Researcher: What surface does this nanobody cover on its target, a DinI family protein?

The target sequence is MRVEIMIDKEQKISQATLEALETELYRNLTPLYPKTAIRIRKGSANGIELTGLKLDEDKQRVMEIMQQVWEDDSWLH

The starting nanobody is QLQLVESGGGLVQAGGSMRLSCAASRNIFYSIVGWHRQAPGKQRELVAKISLEYPTYADSVKGRFTISRDNTKNTVYLQMNSLKVEDTAVYYCAARELGSRELYWGQGTQVTVSS

Folding the sequences together gives this model.
């Protein structure tokens, strides 16, 4: 399973925050999806792409985990 | 500073519909955006929120209210259907940006549902 996160370069999000986000995503996804690969990059638009999941249930589960990470402030520095 | 401006409130008859808008001063794609409401004499309560296009609703509004986001307009909407008198409240937009603990609030918009 691969998670690709595009951050619009105009977003004011620090590199330290993006690195912490990546670490937290690995912590929450690898227990269920051991072969998770995450790529966070800056570009011209915002977007999230999930690949390597065939079932809609799995896609929904991954998005719920990501949403929970987004809402949790314990990984913020 | 992230600024939020609510609009769309007013007077509506019970059973009617209304759409609230929350316009943000910058991109909110990765933000957690929510609608809260406060009726007279009651505590402010979360009504709906949206994070990464995943909506969550209070039980009292499920099936009647829909939260949505238009990222091209930096705007979040609350579509309210089958309105009840008990939905009468000031509705507030709130947002938290990715990487911050700070919560930003709009000034609120009055929704009044008459029987």
């Amino acid at each position: 399973m691969r998670v690709e996160i595009m951050i619009d370069k105009e977003q004011k999000i620090s590199q330290a925050t993006l690195e912490a986000l990546e670490t937290e995503l690995y912590r929450n996804l690898t227990p269920l999806y051991p072969k998770t690969a995450i790529r966070i990059r800056k570009g011209s638009a915002n977007g999230i792409e999930l690949t390597g999941l065939k079932l809609d249930e799995d896609k929904q589960r991954v998005m719920e985990i990501m949403q929970q990470v987004w809402e949790d402030d314990s990984w913020l520095h | 500073q992230l600024q939020l401006v609510e609009s769309g409130g007013g007077l509506v008859q019970a059973g009617g519909s209304m759409r609230l808008s929350c316009a943000a001063s910058r991109n909110i794609f990765y933000s957690i955006v929510g609608w809260h409401r406060q009726a007279p004499g009651k505590q402010r309560e979360l009504v709906a929120k949206i994070s990464l296009e995943y909506p969550t609703y209070a039980d009292s509004v499920k099936g009647r209210f829909t939260i949505s986001r238009d990222n091209t307009k930096n705007t979040v909407y609350l579509q309210m259907n089958s309105l009840k008198v008990e939905d009468t409240a000031v509705y507030y937009c709130a947002a938290r940006e990715l990487g911050s603990r700070e919560l930003y609030w709009g000034q609120g918009t009055q929704v009044t549902v008459s029987s």

Modeller: It covers a hydrophobic patch formed by strands and a helix, along with that helix's polar and acidic side chains and the neighbouring loops. None of these binders has been made or assayed, so structures and outcomes alike are predictions. Numbering runs sequentially along each chain, not by an antibody scheme.

Researcher: Each trial edits the binder and is compared with the baseline, the best design so far. Binder Tyr54, in CDR2, rests against target Glu64 and Gln67. What does Tyr54 to Glu do?

Modeller: Predicted binding is about the same, so tyrosine stays. Glutamate loses the Glu64 contact but still touches Gln67, with a backbone hydrogen bond to it.

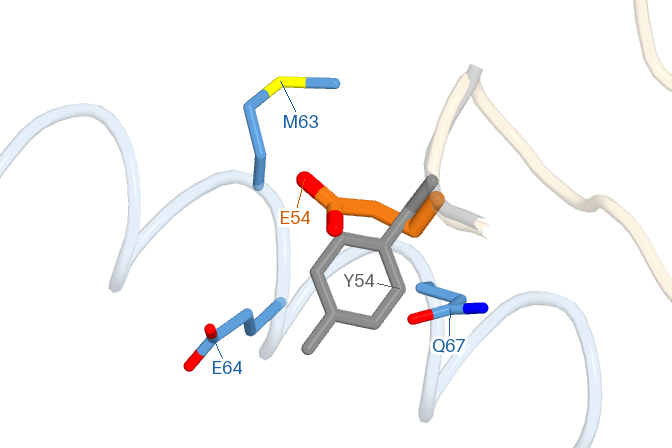
Tyr54 to Glu beside target Met63, Glu64 and Gln67, with the old side chain gray, the new one orange and target residues blue. In every panel, a dashed line is a polar contact in that particular model; some don't hold up in repeat predictions, and the text doesn't count them.

Researcher: And Leu52 to Ala? This CDR2 leucine sits against target Ile48, Met66 and Trp70.

Modeller: Predicted affinity is lower. The binder cannot be placed reliably, but alanine is probably too small to cover that hydrophobic patch.

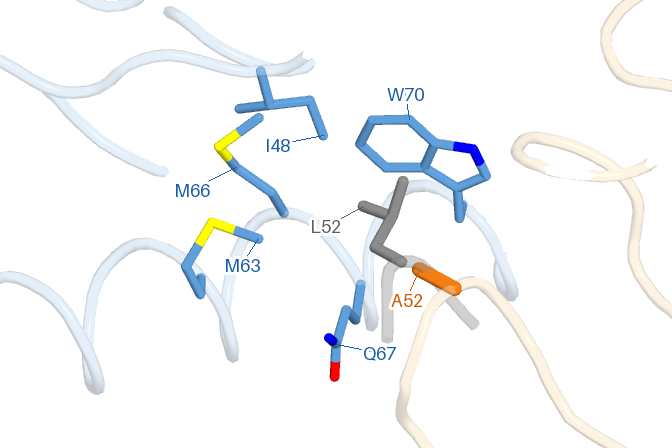
Leu52 to Ala near target Ile48, Met66 and Trp70.

Researcher: Binder Ser51 touches target Glu71. What about Ser51 to Thr?

Modeller: It comes out ahead in the prediction and joins the baseline. Threonine hydrogen-bonds to Glu71 and also touches target Gln67 and Trp70, so its extra methyl likely improves the fit against the helix. Binder Asn27 gains a backbone hydrogen bond to target Gln11.

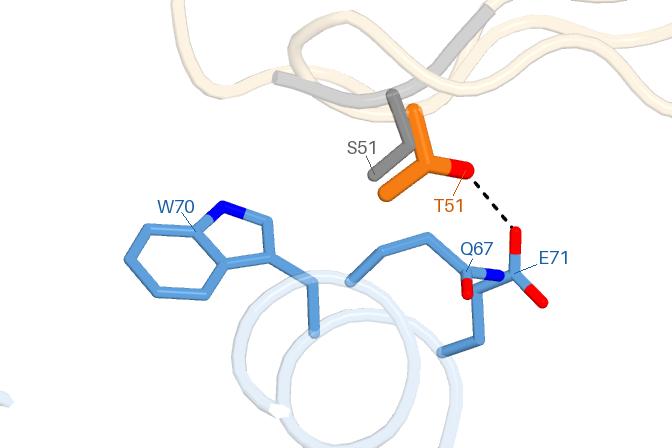
Ser51 to Thr beside target Gln67, Trp70 and Glu71.

Researcher: In CDR1, take Phe29 to Tyr with Tyr30 to Trp. Phe29 lies along target Asn46, Gly47 and Ile48. Tyr30 touches target Ile5, Ile7, Asn46, Ile48 and Trp70, and hydrogen-bonds to the Met6 and Gly47 backbone.

Modeller: The modelled interaction gets stronger, and both edits carry forward. Trp30 trades those hydrogen bonds for one to Asn46, keeps its own backbone bond to Trp70, and spreads onto target Gln11 and Gly47. Tyr29 loses Ile48, and binder Asn27 loses its hydrogen bonds. The larger ring may bury more surface, though neither edit can be credited alone.

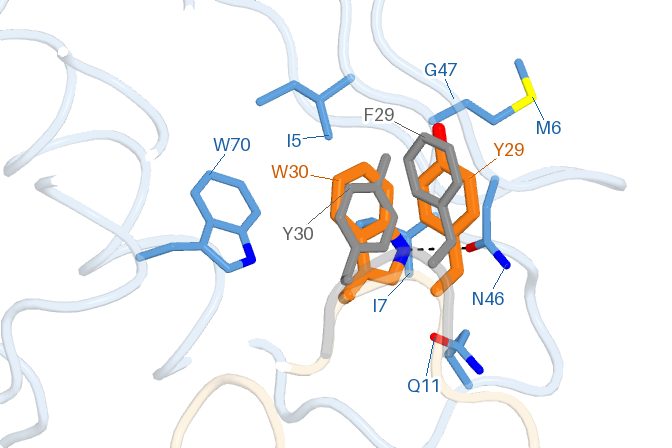
Phe29 to Tyr and Tyr30 to Trp near target Ile5, Ile7, Asn46, Gly47 and Trp70.

Researcher: Arg96, in CDR3, hydrogen-bonds to the backbone of target Trp70 and Glu71. How does Arg96 to Leu fare?

Modeller: It is predicted to bind worse. Leucine makes no lasting target contact, and probably the loss is arginine's reach to the carbonyls at the helix end.

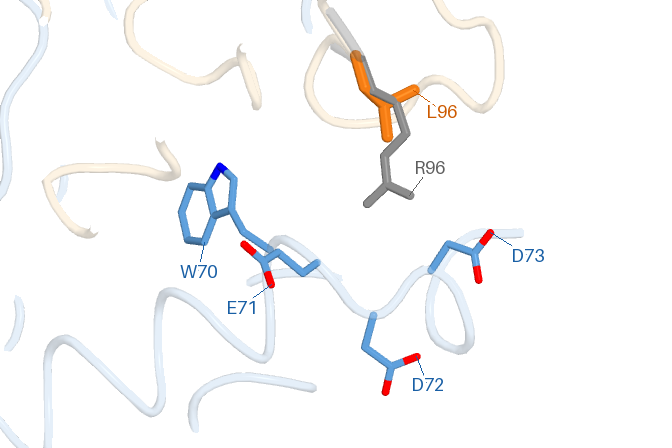
Arg96 to Leu near target Trp70, Glu71 and Asp73.

Researcher: Suppose Arg96 to Trp, at that same backbone site, comes with Tyr54 to Lys, where tyrosine meets target Glu64 and Gln67.

Modeller: Predicted binding is weaker. Lys54 forms a salt bridge with Glu64, but Trp96 only grazes the target, and binder Leu98 and Arg101 lose contacts. Disturbing CDR3 likely outweighs any benefit from the bridge.

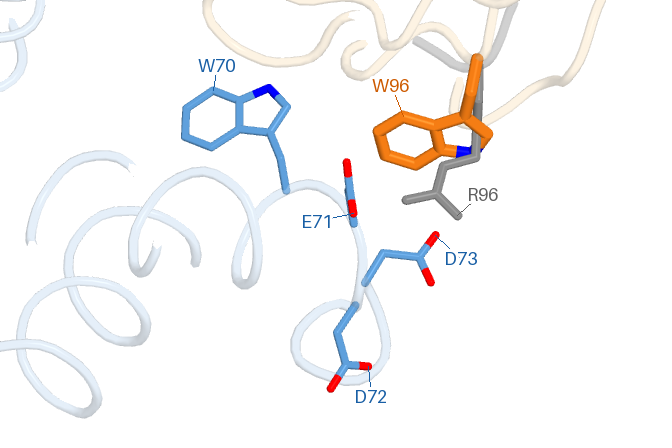
Arg96 to Trp near target Trp70, Glu71 and Asp73.

Researcher: What about Thr51 to Met with Arg101 to Tyr? Thr51 hydrogen-bonds to target Glu71. Arg101 has a salt bridge to target Asp73, hydrogen bonds to its backbone and to His77, and contact with Leu76.

Modeller: That pair comes out far behind in the prediction. Both new residues still touch the target, but all those polar bonds vanish, and binder Leu52 loses target Met66 and Trp70. Either edit could contribute.

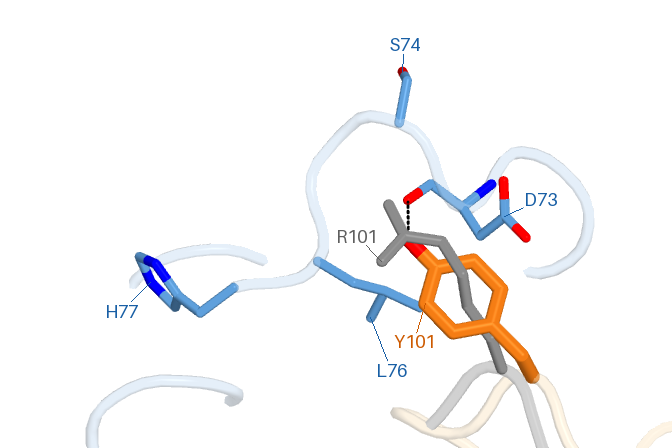
Arg101 to Tyr beside target Asp73, Leu76 and His77.

Researcher: Now Tyr54 to Glu, at the target's Glu64 and Gln67, comes with Ser100 to Arg, where serine just brushes target Leu76.

Modeller: Predicted affinity is essentially unchanged, and the baseline stands. Glu54 touches Gln67, while Arg100 only skims Leu76, apparently finding no partner for its charge.

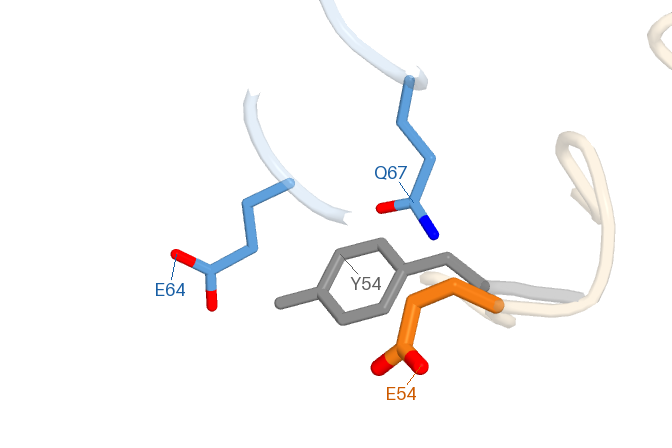
Tyr54 to Glu beside target Glu64 and Gln67.

Researcher: Binder Lys49 forms a salt bridge with target Glu71. What follows from Lys49 to Tyr?

Modeller: The two come out about level in the prediction, so lysine stays. Tyrosine leans on Glu71 and hydrogen-bonds to it, which may compensate for the bridge.

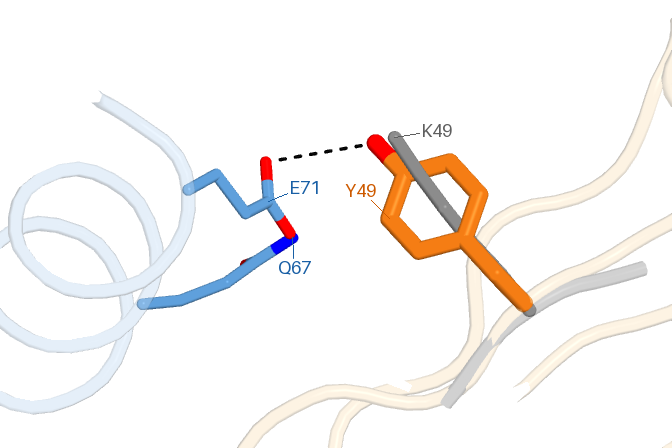
Lys49 to Tyr near target Gln67 and Glu71.

Researcher: And Tyr54 to Gln, replacing the ring that lies on target Glu64 and Gln67?

Modeller: The modelled interaction holds roughly steady, and the edit is not kept. Glutamine shifts to target Met63 while binder Thr56 hydrogen-bonds to Gln67, plausibly an even exchange.

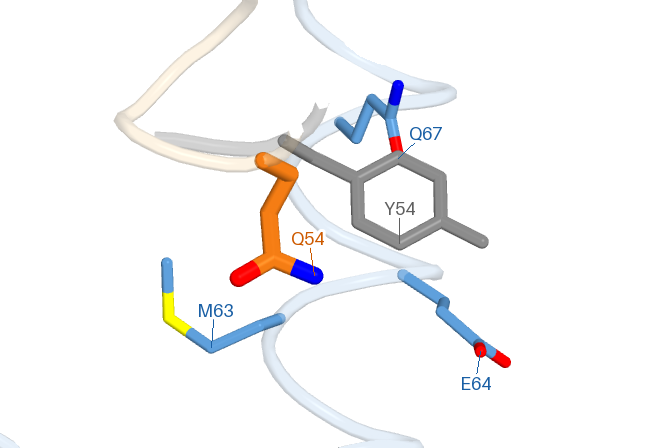
Tyr54 to Gln near target Met63, Glu64 and Gln67.

Researcher: Consider Asn27 to Tyr with Arg101 to Tyr. Asn27 touches target Gln11, and Arg101 engages target Asp73, Leu76 and His77.

Modeller: Predicted binding is much weaker. Tyr27 still touches Gln11, but Tyr101 merely rests on Asp73. Both trials removing Arg101 fall sharply, suggesting its charge and hydrogen bonds matter, though neither isolates it.

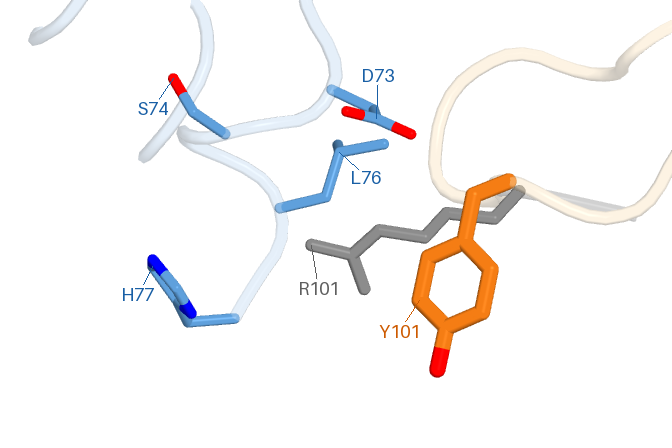
Arg101 to Tyr near target Asp73, Leu76 and His77.

Researcher: Binder Gly99 lightly contacts target Thr17 and Leu76. What does Gly99 to Asn do?

Modeller: The design is predicted to bind worse. Asparagine hydrogen-bonds to the backbone of target Lys12, but binder Trp30 loses target Gln11, and binder Leu98 loses target Ile13. Glycine's small size or flexibility may help the loop settle.

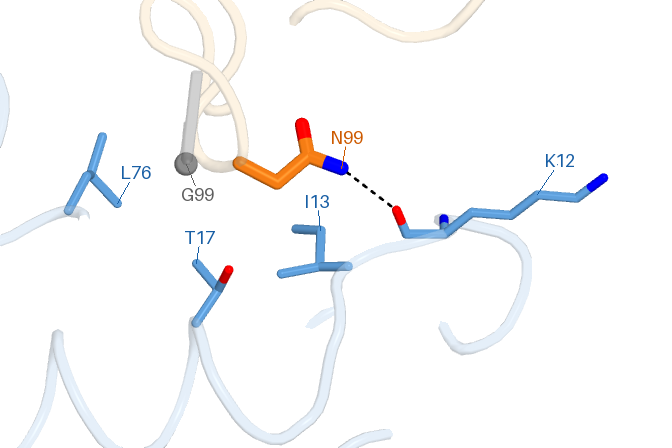
Gly99 to Asn near target Lys12, Ile13, Thr17 and Leu76.

Researcher: How about Arg26 to Asp with Leu52 to Met? Arg26 has no stable target contact, while Leu52 covers target Ile48, Met66 and Trp70.

Modeller: Predicted affinity is lower. Asp26 makes no lasting contact either, and methionine keeps leucine's partners and adds target Gln67. The contacts don't explain the drop.

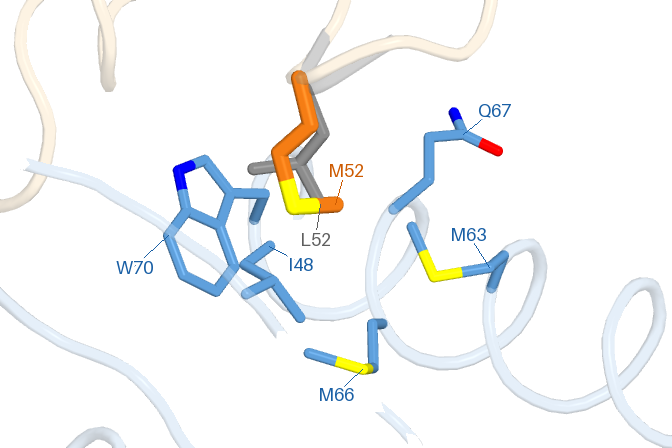
Leu52 to Met near target Ile48, Met66, Gln67 and Trp70.

Researcher: On that same patch, Leu52 to Ile comes with Ile32 to Tyr, where the old isoleucine touches target Glu71.

Modeller: The modelled interaction gets weaker. Tyr32 still meets Glu71, and Ile52 keeps the patch and adds target Met63. A poorer shape fit is possible, but the contacts give no clear cause.

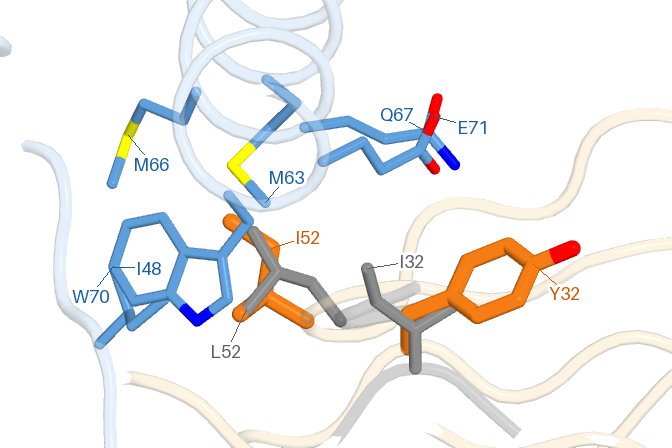
Leu52 to Ile and Ile32 to Tyr near target Ile48, Met63, Met66, Trp70 and Glu71.

Researcher: Binder Tyr29 lies over target Asn46 and Gly47. What happens with Tyr29 to Asn?

Modeller: It comes out behind in the prediction. Asparagine reaches only Asn46, so a broad ring probably covers this stretch better.

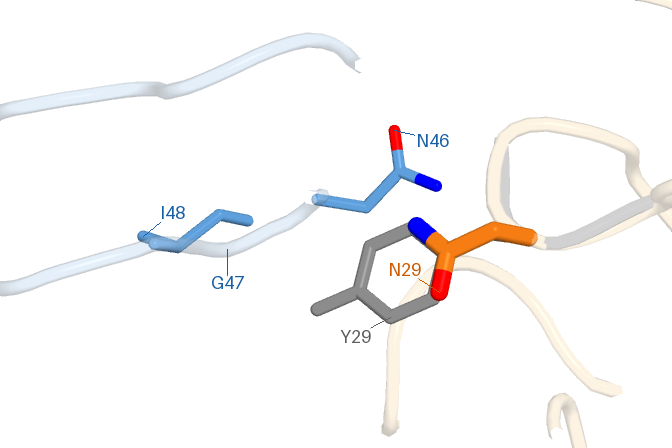
Tyr29 to Asn beside target Asn46, Gly47 and Ile48.

Researcher: And Tyr29 to Thr on that stretch, together with Leu52 to Lys at the target's Ile48, Met66 and Trp70?

Modeller: The pair is predicted to bind far worse. No dependable arrangement emerges, so the new contacts are unknown. Burying a charge in a hydrophobic patch is likely costly, and losing the ring may add to that.

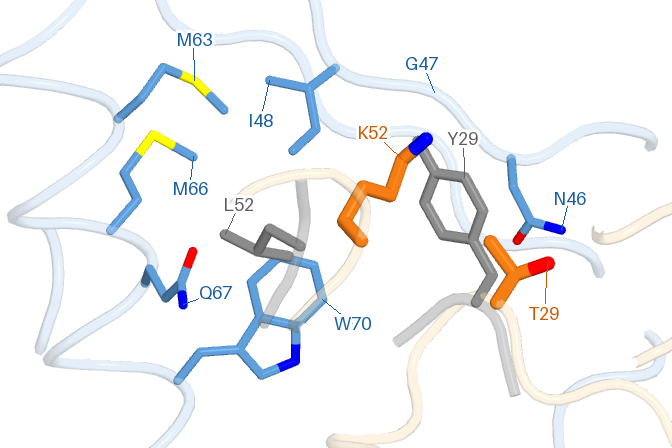
Tyr29 to Thr and Leu52 to Lys near target Asn46, Gly47, Ile48, Met66 and Trp70.

Researcher: What about Ile32 to His alone, where isoleucine touches target Glu71?

Modeller: Predicted binding is weaker. Histidine touches Glu71 too, so the contacts leave this result unexplained.

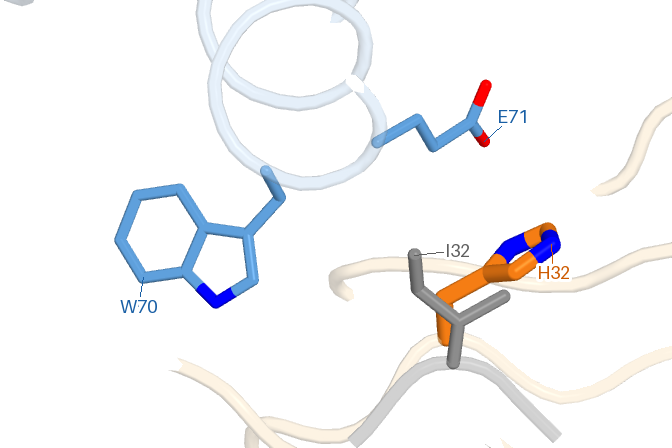
Ile32 to His beside target Trp70 and Glu71.

Researcher: Binder Tyr54 still rests on target Glu64 and Gln67. How does Tyr54 to Arg fare?

Modeller: Predicted affinity is higher, and the edit enters the baseline. Arginine forms a salt bridge with Glu64, hydrogen-bonds to target Gln60 and Gln67, and touches Met63. Binder Thr56 also bonds to Gln67. Pairing a positive charge with several hydrogen-bond donors likely gives arginine an advantage that glutamate and glutamine lack.

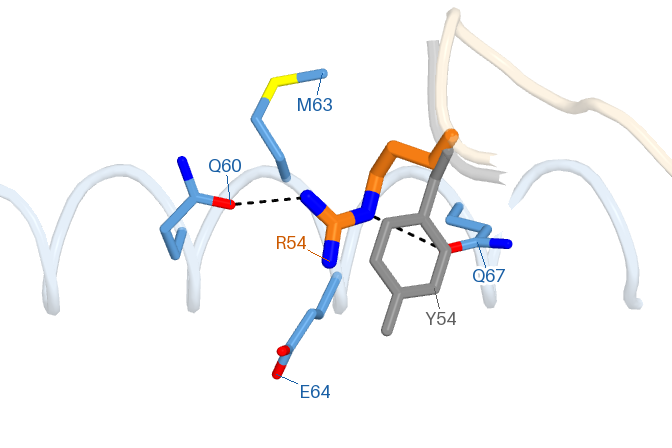
Tyr54 to Arg beside target Gln60, Met63, Glu64 and Gln67.

Researcher: Then take Arg54 to Trp, within that network, alongside Asn27 to Ala, where asparagine touches target Gln11.

Modeller: The modelled interaction gets much weaker. Tryptophan stays on the helix and bonds to target Gln67, but lacks the Glu64 salt bridge and Gln60 hydrogen bond. Ala27 hardly reaches the target. Both losses may count.

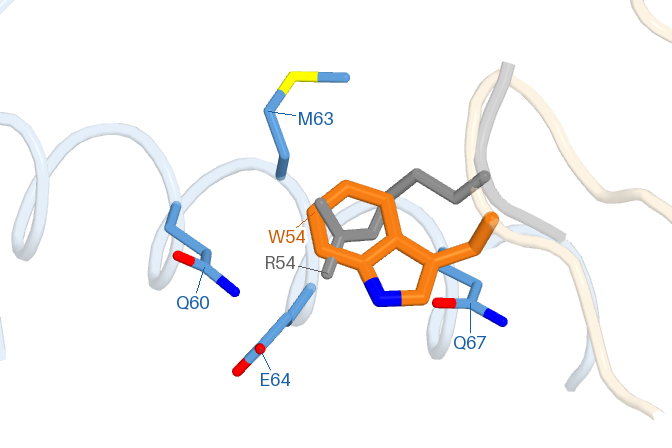
Arg54 to Trp beside target Gln60, Met63, Glu64 and Gln67.

Researcher: Which design is best overall?

Modeller: The one carrying Phe29 to Tyr, Tyr30 to Trp, Ser51 to Thr and Tyr54 to Arg. It is predicted to bind far better than the start, with a confidently modelled interface.

Its sequence is QLQLVESGGGLVQAGGSMRLSCAASRNIYWSIVGWHRQAPGKQRELVAKITLERPTYADSVKGRFTISRDNTKNTVYLQMNSLKVEDTAVYYCAARELGSRELYWGQGTQVTVSS

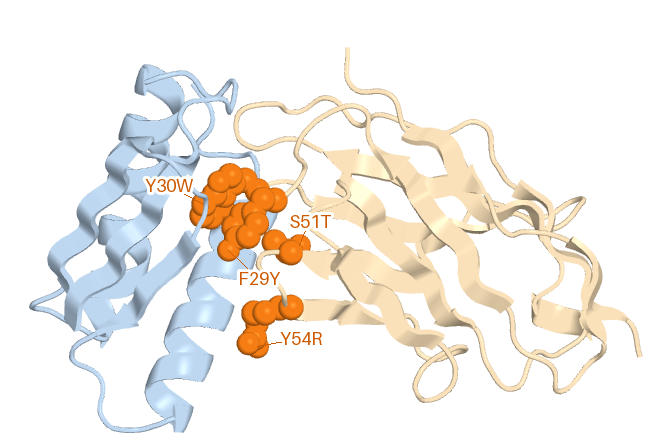
The final complex, with the target pale blue, the binder pale orange and side chains that differ from the start as orange spheres.

Researcher: So what does this target want from a binder?

Modeller: The predictions favor a hydrophobic centre ringed by polar anchors. In the centre, they favor aromatic rings at binder positions 29 and 30 over the target's strands, and leucine at 52 against target Ile48, Met66 and Trp70. Beside target Glu71, they favor threonine at 51 and isoleucine at 32, with lysine or tyrosine at 49. Around the edge, they favor binder arginines: 54 for target Glu64, 96 for the backbone at the helix end, and probably 101 for target Asp73.

They argue against shrinking binder Leu52, losing the ring at 29, replacing Gly99 with asparagine, or exchanging those arginines for hydrophobic or aromatic residues. A charge at 52 also looks unfavorable, though that evidence, like the evidence for Arg101, comes only from paired edits.